# Side-chain recognition between a minibinder and a UPF0178 protein

The target is the UPF0178 protein THS5294_00270 from Alphaproteobacteria, and the starting design is a helical minibinder of 93 residues. Every structure and outcome here is a computed view of their interface, with nothing measured in a laboratory.

Target sequence: MRRILVDADACPVKPEIYKVAYRTNVPVVLVSNSYLRLPAHPLLSQLVVSDGFDAADDKLVEMCTPRDVVITSDILLAERVLGKEAAALDPKGSEFTSASIGSAVATRAIMADVRAGLEGMTAGGSKPFSDRDRSAFLNALDRVLVRLSR

Starting design: SKEMRREMRKMKKQLIFVMRNFAKMGREEMKEIVREFLGGMTAKKQKKMYRMIRFLMAQILKRRDDEKMKKTADVFFEIMEMLIAEQEEKEGQ

Predicted complex (target, then binder):
Amino acid sequence: MRRILVDADACPVKPEIYKVAYRTNVPVVLVSNSYLRLPAHPLLSQLVVSDGFDAADDKLVEMCTPRDVVITSDILLAERVLGKEAAALDPKGSEFTSASIGSAVATRAIMADVRAGLEGMTAGGSKPFSDRDRSAFLNALDRVLVRLSR
Amino acid sequence: SKEMRREMRKMKKQLIFVMRNFAKMGREEMKEIVREFLGGMTAKKQKKMYRMIRFLMAQILKRRDDEKMKKTADVFFEIMEMLIAEQEEKEGQ
Repeated sequence: MRRILVDADACPVKPEIYKVAYRTNVPVVLVSNSYLRLPAHPLLSQLVVSDGFDAADDKLVEMCTPRDVVITSDILLAERVLGKEAAALDPKGSEFTSASIGSAVATRAIMADVRAGLEGMTAGGSKPFSDRDRSAFLNALDRVLVRLSR
Repeated sequence: SKEMRREMRKMKKQLIFVMRNFAKMGREEMKEIVREFLGGMTAKKQKKMYRMIRFLMAQILKRRDDEKMKKTADVFFEIMEMLIAEQEEKEGQ
């Protein structure tokens, strides 16, 4: 049984996740260290974990299976999730893969993200999550769920 | 703020990942990646990036007894210092 598991504390694409889940009839489990207000829907559930360092990450890794996709921007969590043979998808629509995660390409991409984050802090934080990013995520999640259905 | 702390935590995790990959690379490959990272900036902006990354790495290493990561970070900062000095020289000409 396929599931969408969400690293939920700062996930910017919850509405997009719900939209895909409703259409595909795939359950969503949002894991966070604080209570979230969710739409009332049978497919949506949450797991609130303690405030411990990495408690949400540890729970996501523990519960994930090869039939699951984990939504996260956390590269260390993604690495652990891939070690469980689950899929890992970034909110901007990039899928993490075992082949690419330890490469120079991945290193350059992460360094670019670090630069953008640091520039945002000094420039007043002008890096909004665009409609283009949301569309890319929707398409990527669809592709992953189709793959997991096979 | 909560949002700033969350973003800082994310960047620390990204830097841990990067340092582990750098530890598997030769110096020249690391230098090319750092040059790309610094590209298009003034030396003043590069120095700001250096200070911010040094601050984050100090926090990471304070919590970790990881000599390999410490040595890799030393090489990374040495490369940054060298490239920033090159940029300063260009700007002074």

The binder's first helix crosses two kinds of surface. Its Lys13 and Arg20 form salt bridges with an acidic region comprising target Asp54, Asp57, Asp74 and Glu79. Its Met11, Gln14, Ile16, Phe17 and Val18 cover largely nonpolar ground that includes target Ile75, Leu76, Ile110, Val114 and Leu118. The second and third helices extend the interface along the target from Thr107 to Thr122. Each step modifies the incumbent, the best design so far, and is judged against it.

1. Lys10His+Gln14Val is predicted to impair binding severely. In the incumbent, binder Lys10 only grazes target Ser73, while Gln14 rests against target Ile110 and Val114. The variant cannot be placed reliably on the target, so its contacts offer no explanation, and the starting design stays.

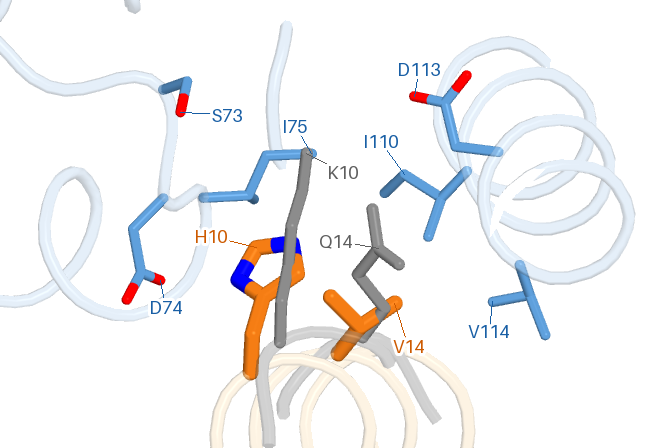
Lys10His+Gln14Val near target Ser73, Ile110 and Val114, with old side chains gray, new ones orange and target residues blue. Dashes in these pictures mark polar contacts in a single prediction; the discussion ignores those that don't recur across predictions.

2. Met11Leu leaves predicted binding essentially unchanged. Leucine keeps the contacts with target Gly117 and Leu118 and exchanges target Met121 for Val114. One hydrophobic contact apparently compensates for another, and the substitution is not retained.

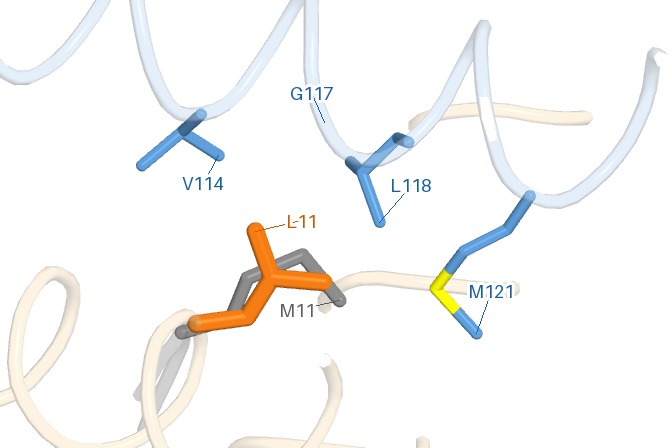
Met11Leu beside target Val114, Gly117, Leu118 and Met121.

3. Arg9Lys+Phe17Tyr is predicted to improve binding and gives a new incumbent. Where arginine lay against target Phe53, lysine donates a hydrogen bond to that residue's backbone. Tyrosine preserves the ring's contacts with target Ile75, Ile101, Ala106 and Ile110. The added hydrogen bond may help, but the two contributions cannot be separated.

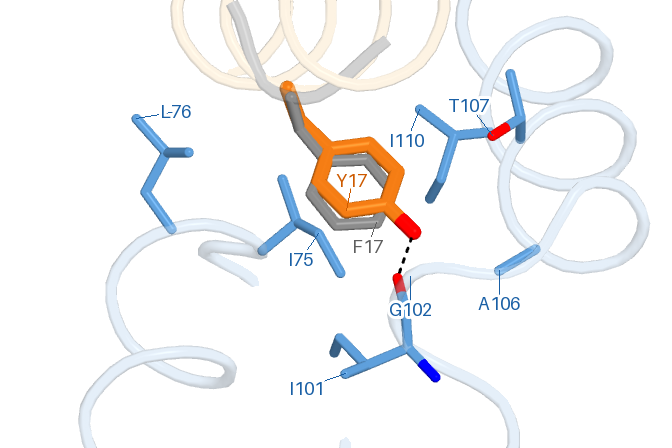
Phe17Tyr among target Ile75, Ile101, Ala106 and Ile110.

4. Val18Ala+Arg20Ile is predicted to diminish binding. Valine fits against target Thr107, Ile110 and Met111, whereas alanine scarcely reaches the latter two. Isoleucine cannot replace arginine's salt bridge to target Glu79. Either loss could account for the result, and the pair is discarded.

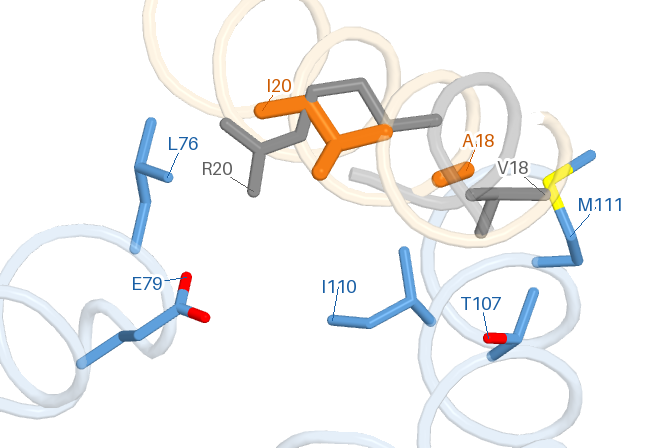
Val18Ala+Arg20Ile with target Glu79, Thr107, Ile110 and Met111.

5. Ile16Lys+Glu32Ala is predicted to impair binding and is dropped. Lysine still meets target Leu76 and adds a salt bridge to target Asp54, while binder position 32 remains marginal to target Arg108. These contacts do not explain the decline, although a charged side chain may be a poorer cover for leucine.

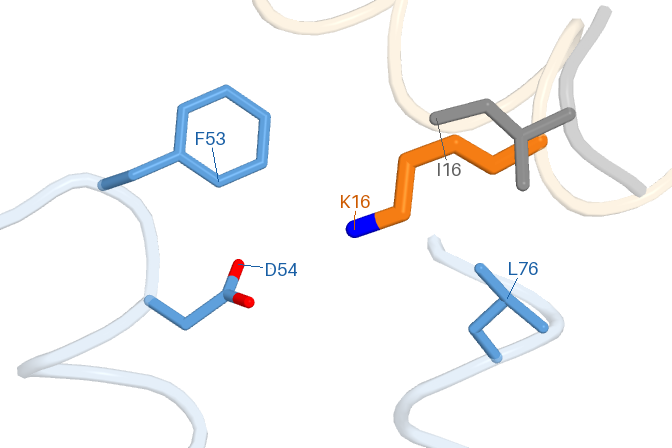
Ile16Lys beside target Phe53, Asp54 and Leu76.

6. Asn21Glu+Leu38Phe is predicted to boost binding, and both substitutions are carried forward. Glutamate gives up asparagine's hydrogen bond to target Thr107 and lies against target Gly102. Leucine only brushed target Arg115, whereas phenylalanine settles on target Met111. Binder Lys12, Lys13 and Ile16 also gain contact with target Phe53. Broader nonpolar packing plausibly outweighs the losses, which include the salt bridge from binder Lys13 to target Asp54, but neither substitution is tested alone.

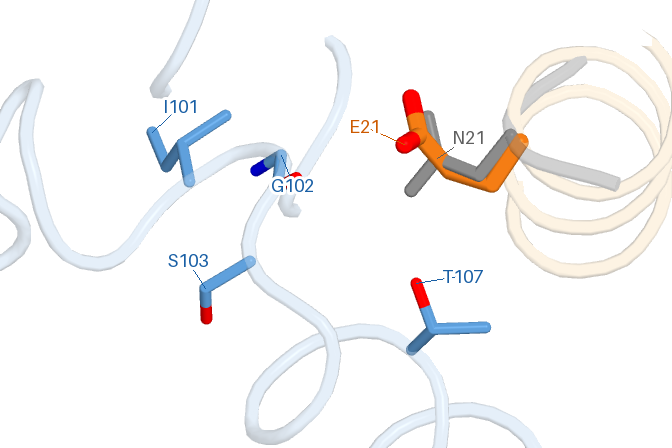
Asn21Glu near target Gly102, Ser103 and Thr107.

7. With Ile16Asn+Met49Ile, predicted binding falls sharply, and the incumbent stands. Binder Ile16 had covered target Phe53 and Leu76, and binder Met49 had met target Leu118 and Glu119. No dependable arrangement emerges for the variant. A polar amide may suit the first site poorly, or a branched side chain may fit badly at the second.

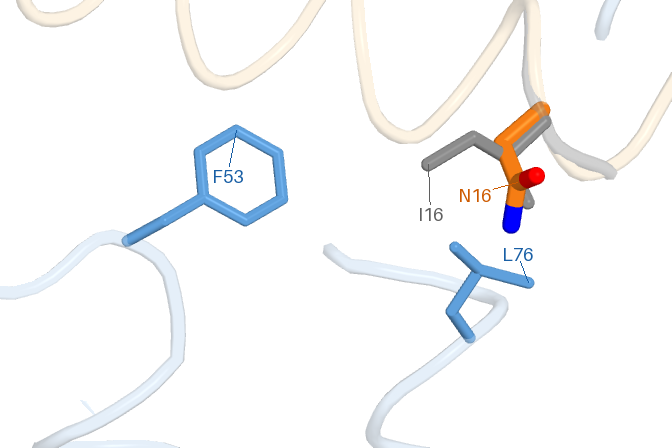
Ile16Asn, laid onto the earlier design's pose, beside target Phe53 and Leu76.

8. Gln14Lys+Tyr17Phe is predicted to diminish binding greatly and is rejected. Lysine gains a salt bridge to target Asp113 but leaves target Val114. Phenylalanine keeps the packing against target Ile75, Leu76 and Ile110 but lacks the hydroxyl that, in the incumbent, bonds to the backbone of target Gly102. Both losses may matter, and this is the second severe decline to involve binder Gln14.

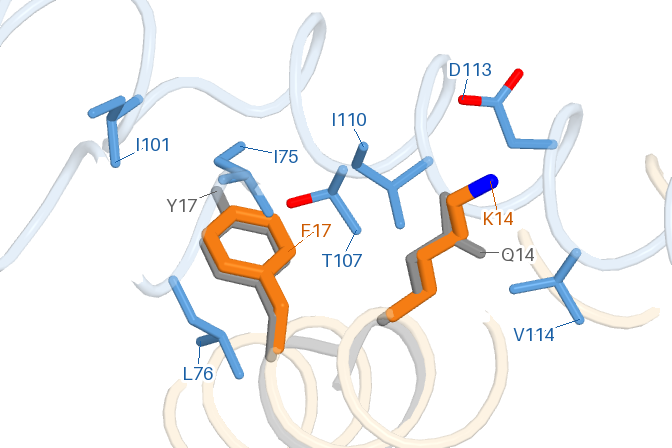
Gln14Lys+Tyr17Phe among target Ile75, Leu76, Ile110, Asp113 and Val114.

9. Glu36Tyr+Met41Tyr makes little difference to predicted binding and is not adopted. Binder Tyr41 maintains contact with target Arg115 and adds a hydrogen bond to target Glu119. However, binder Lys45 loses its salt bridge to that glutamate, and binder position 36 loses its own to target Arg108. Gains and losses appear to cancel.

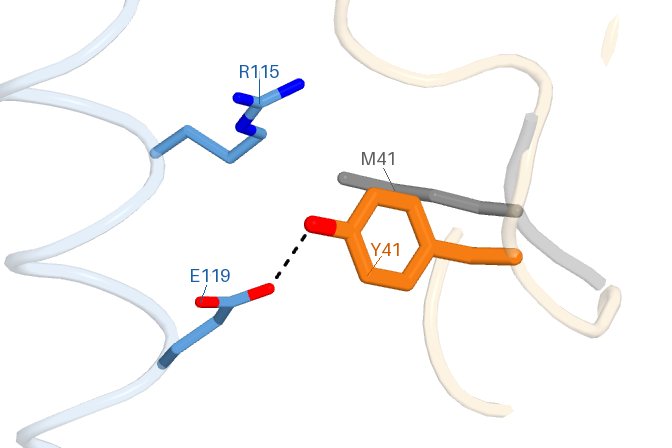
Met41Tyr beside target Arg115 and Glu119.

10. Lys12Met is predicted to improve binding and joins the incumbent. Both side chains lie against target Phe53, but methionine offers a flexible, uncharged surface, which probably covers the ring at a lower cost in desolvation. Nearby, binder Lys9 moves its hydrogen bond to the backbone of target Gly52, and binder Lys13 takes up the backbone of target Phe53. Binder Leu15 also reaches target Val114.

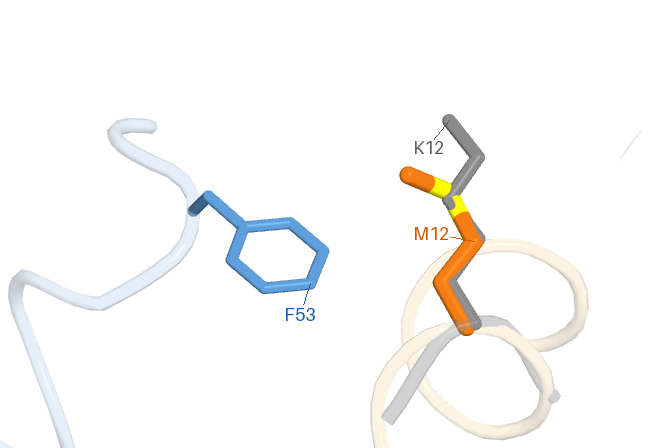
Lys12Met beside target Phe53.

11. Arg6Gln+Met41Leu has no appreciable effect on predicted binding, so the incumbent remains. Glutamine forfeits arginine's salt bridge to target Asp9 and its hydrogen bond to target Ser34, while leucine takes methionine's place against target Arg115. Those polar links may contribute little, perhaps because water competes for them.

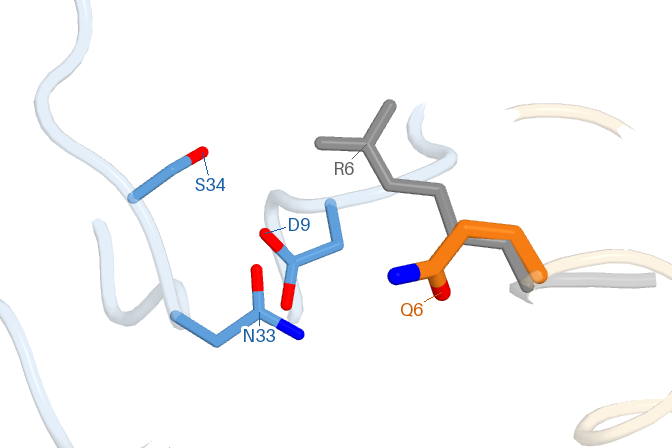
Arg6Gln near target Asp9, Asn33 and Ser34.

12. Leu61Asn+Arg64Tyr is predicted to impair binding and is set aside. Neither original residue has a lasting contact with the target. Tyrosine now touches target Phe53 and bonds to target Asp54, while asparagine stays out of contact and hydrogen bonds from the first helix shift or disappear. Losing leucine might disturb the binder's own packing, although the contacts do not establish this.

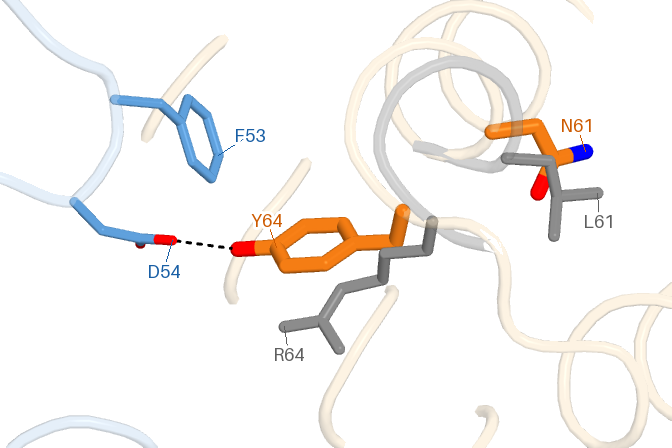
Leu61Asn+Arg64Tyr with target Phe53 and Asp54.

13. Met11Leu+Arg20Asn is predicted to diminish binding and is not kept. Leucine still finds nonpolar partners in target Val114 and Met121. Asparagine loses the salt bridge to target Glu79, which now lies close to the like charge of binder Glu21. Since Met11Leu alone was neutral in an earlier incumbent, removal of Arg20 is the likelier cause, consistent with step 4.

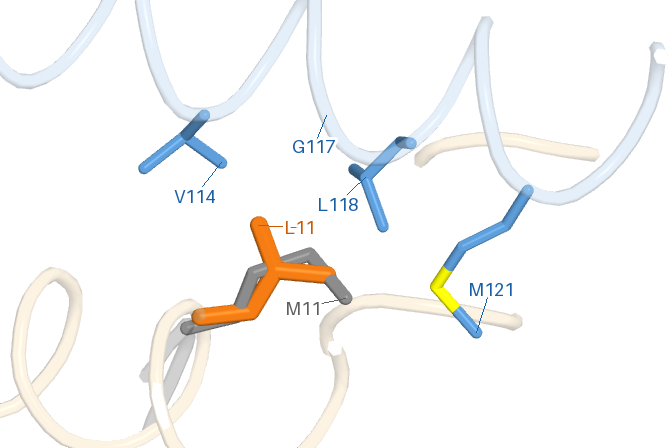
Met11Leu among target Val114, Gly117, Leu118 and Met121.

14. Tyr17Ile is predicted to impair binding severely, and tyrosine stays. Isoleucine touches the same target residues, Ile75, Leu76 and Ile110, but cannot bond to the backbone of target Gly102, and polar contacts elsewhere on the helix rearrange. Hydrophobicity alone seems insufficient here: the ring's shape, its hydroxyl or both probably matter.

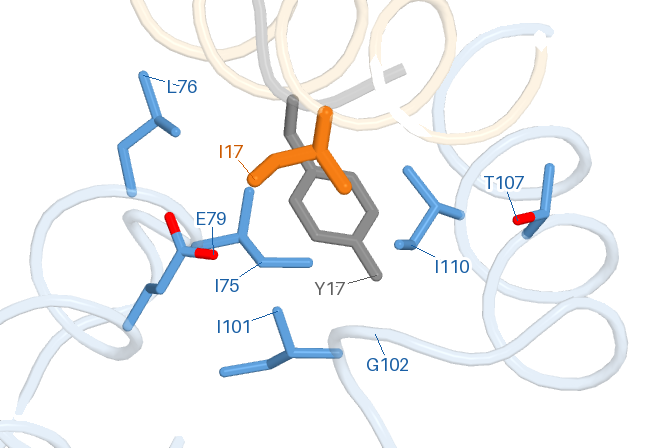
Tyr17Ile among target Ile75, Leu76, Gly102 and Ile110.

15. Lys10His+Arg64Tyr leaves predicted binding about level, and the incumbent holds. Histidine sits more fully against target Ser73 than lysine did, and tyrosine adds a hydrogen bond to target Asp54. Their tolerance here casts suspicion on Gln14Val in step 1 and Leu61Asn in step 12, although neither is tested alone.

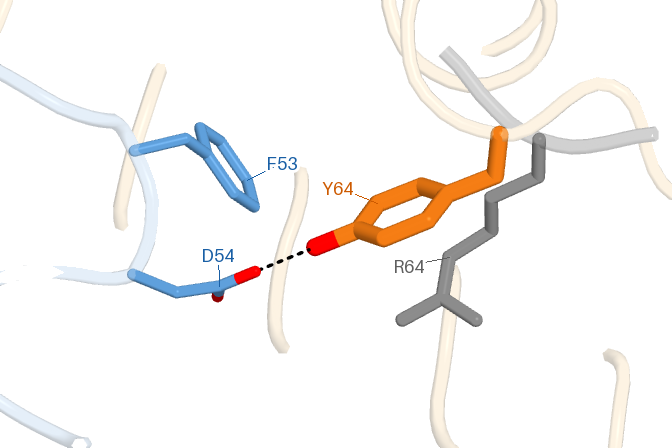
Arg64Tyr near target Phe53 and Asp54.

16. Met41Leu is predicted to be neutral for binding and is not retained. Either side chain rests against target Arg115, as tyrosine did in step 9, so the position appears permissive. The result also suggests that Arg6Gln cost little in step 11.

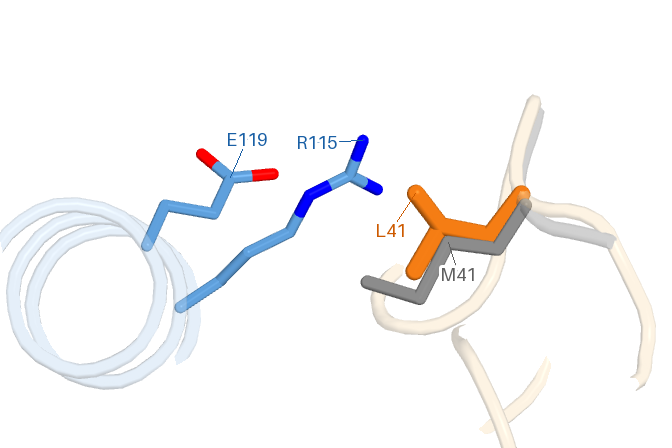
Met41Leu beside target Arg115 and Glu119.

17. Arg5Lys+Lys13Arg is predicted to diminish binding and is discarded. The shorter lysine at position 5 loses the salt bridge to target Asp51. Arginine at position 13 keeps the bridges to target Asp57 and Asp74 and adds one to Asp54, while binder Leu15 parts from target Val114. Charge is conserved at both positions, so reach or shape is probably responsible.

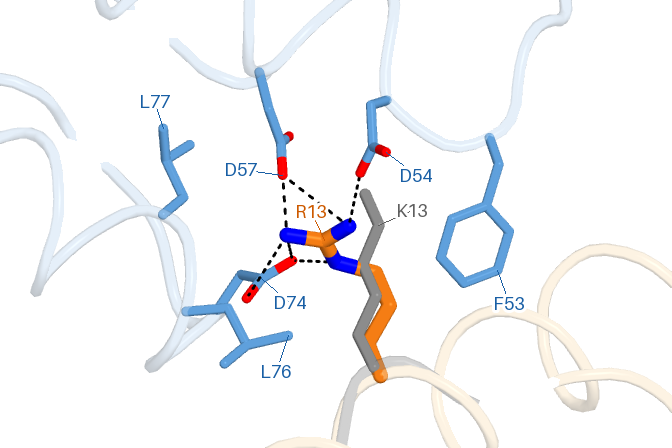
Lys13Arg among target Phe53, Asp54, Asp57, Asp74 and Leu76.

The best design is the incumbent from step 10, carrying Arg9Lys+Lys12Met+Phe17Tyr+Asn21Glu+Leu38Phe. Its interface is modelled with confidence, and it is predicted to bind far better than the starting design.

Final design: SKEMRREMKKMMKQLIYVMREFAKMGREEMKEIVREFFGGMTAKKQKKMYRMIRFLMAQILKRRDDEKMKKTADVFFEIMEMLIAEQEEKEGQ

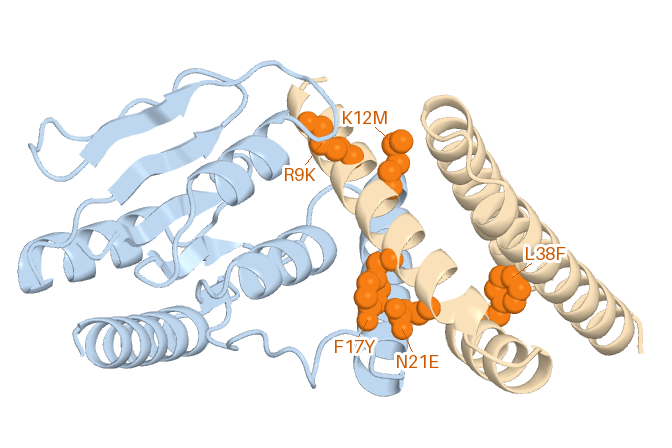
The final complex, with the target pale blue, the binder pale orange and side chains that differ from the start shown as orange spheres.

The predictions favor a binder whose first helix matches nonpolar patches with uncharged side chains and acidic patches with basic ones. Binder Met12 and Ile16 cover target Phe53, binder Gln14 and Val18 lie against target Ile110, and binder Tyr17 combines hydrophobic packing with a hydrogen bond to target Gly102. On the acidic side, binder Arg5 meets target Asp51, Lys13 meets target Asp57 and Asp74, and Arg20 meets target Glu79. Single substitutions support methionine at position 12 and tyrosine at position 17, while the other preferences are inferred from pairs.

Binder position 11 accepts methionine or leucine, and positions 6, 10, 41 and 64 appear tolerant. The predictions disfavor isoleucine at position 17 and, less certainly, polar residues at 16 or 61, a smaller residue at 18, and replacement of Gln14 or Arg20. An added salt bridge is no assurance of better predicted binding, particularly when existing packing is lost with it.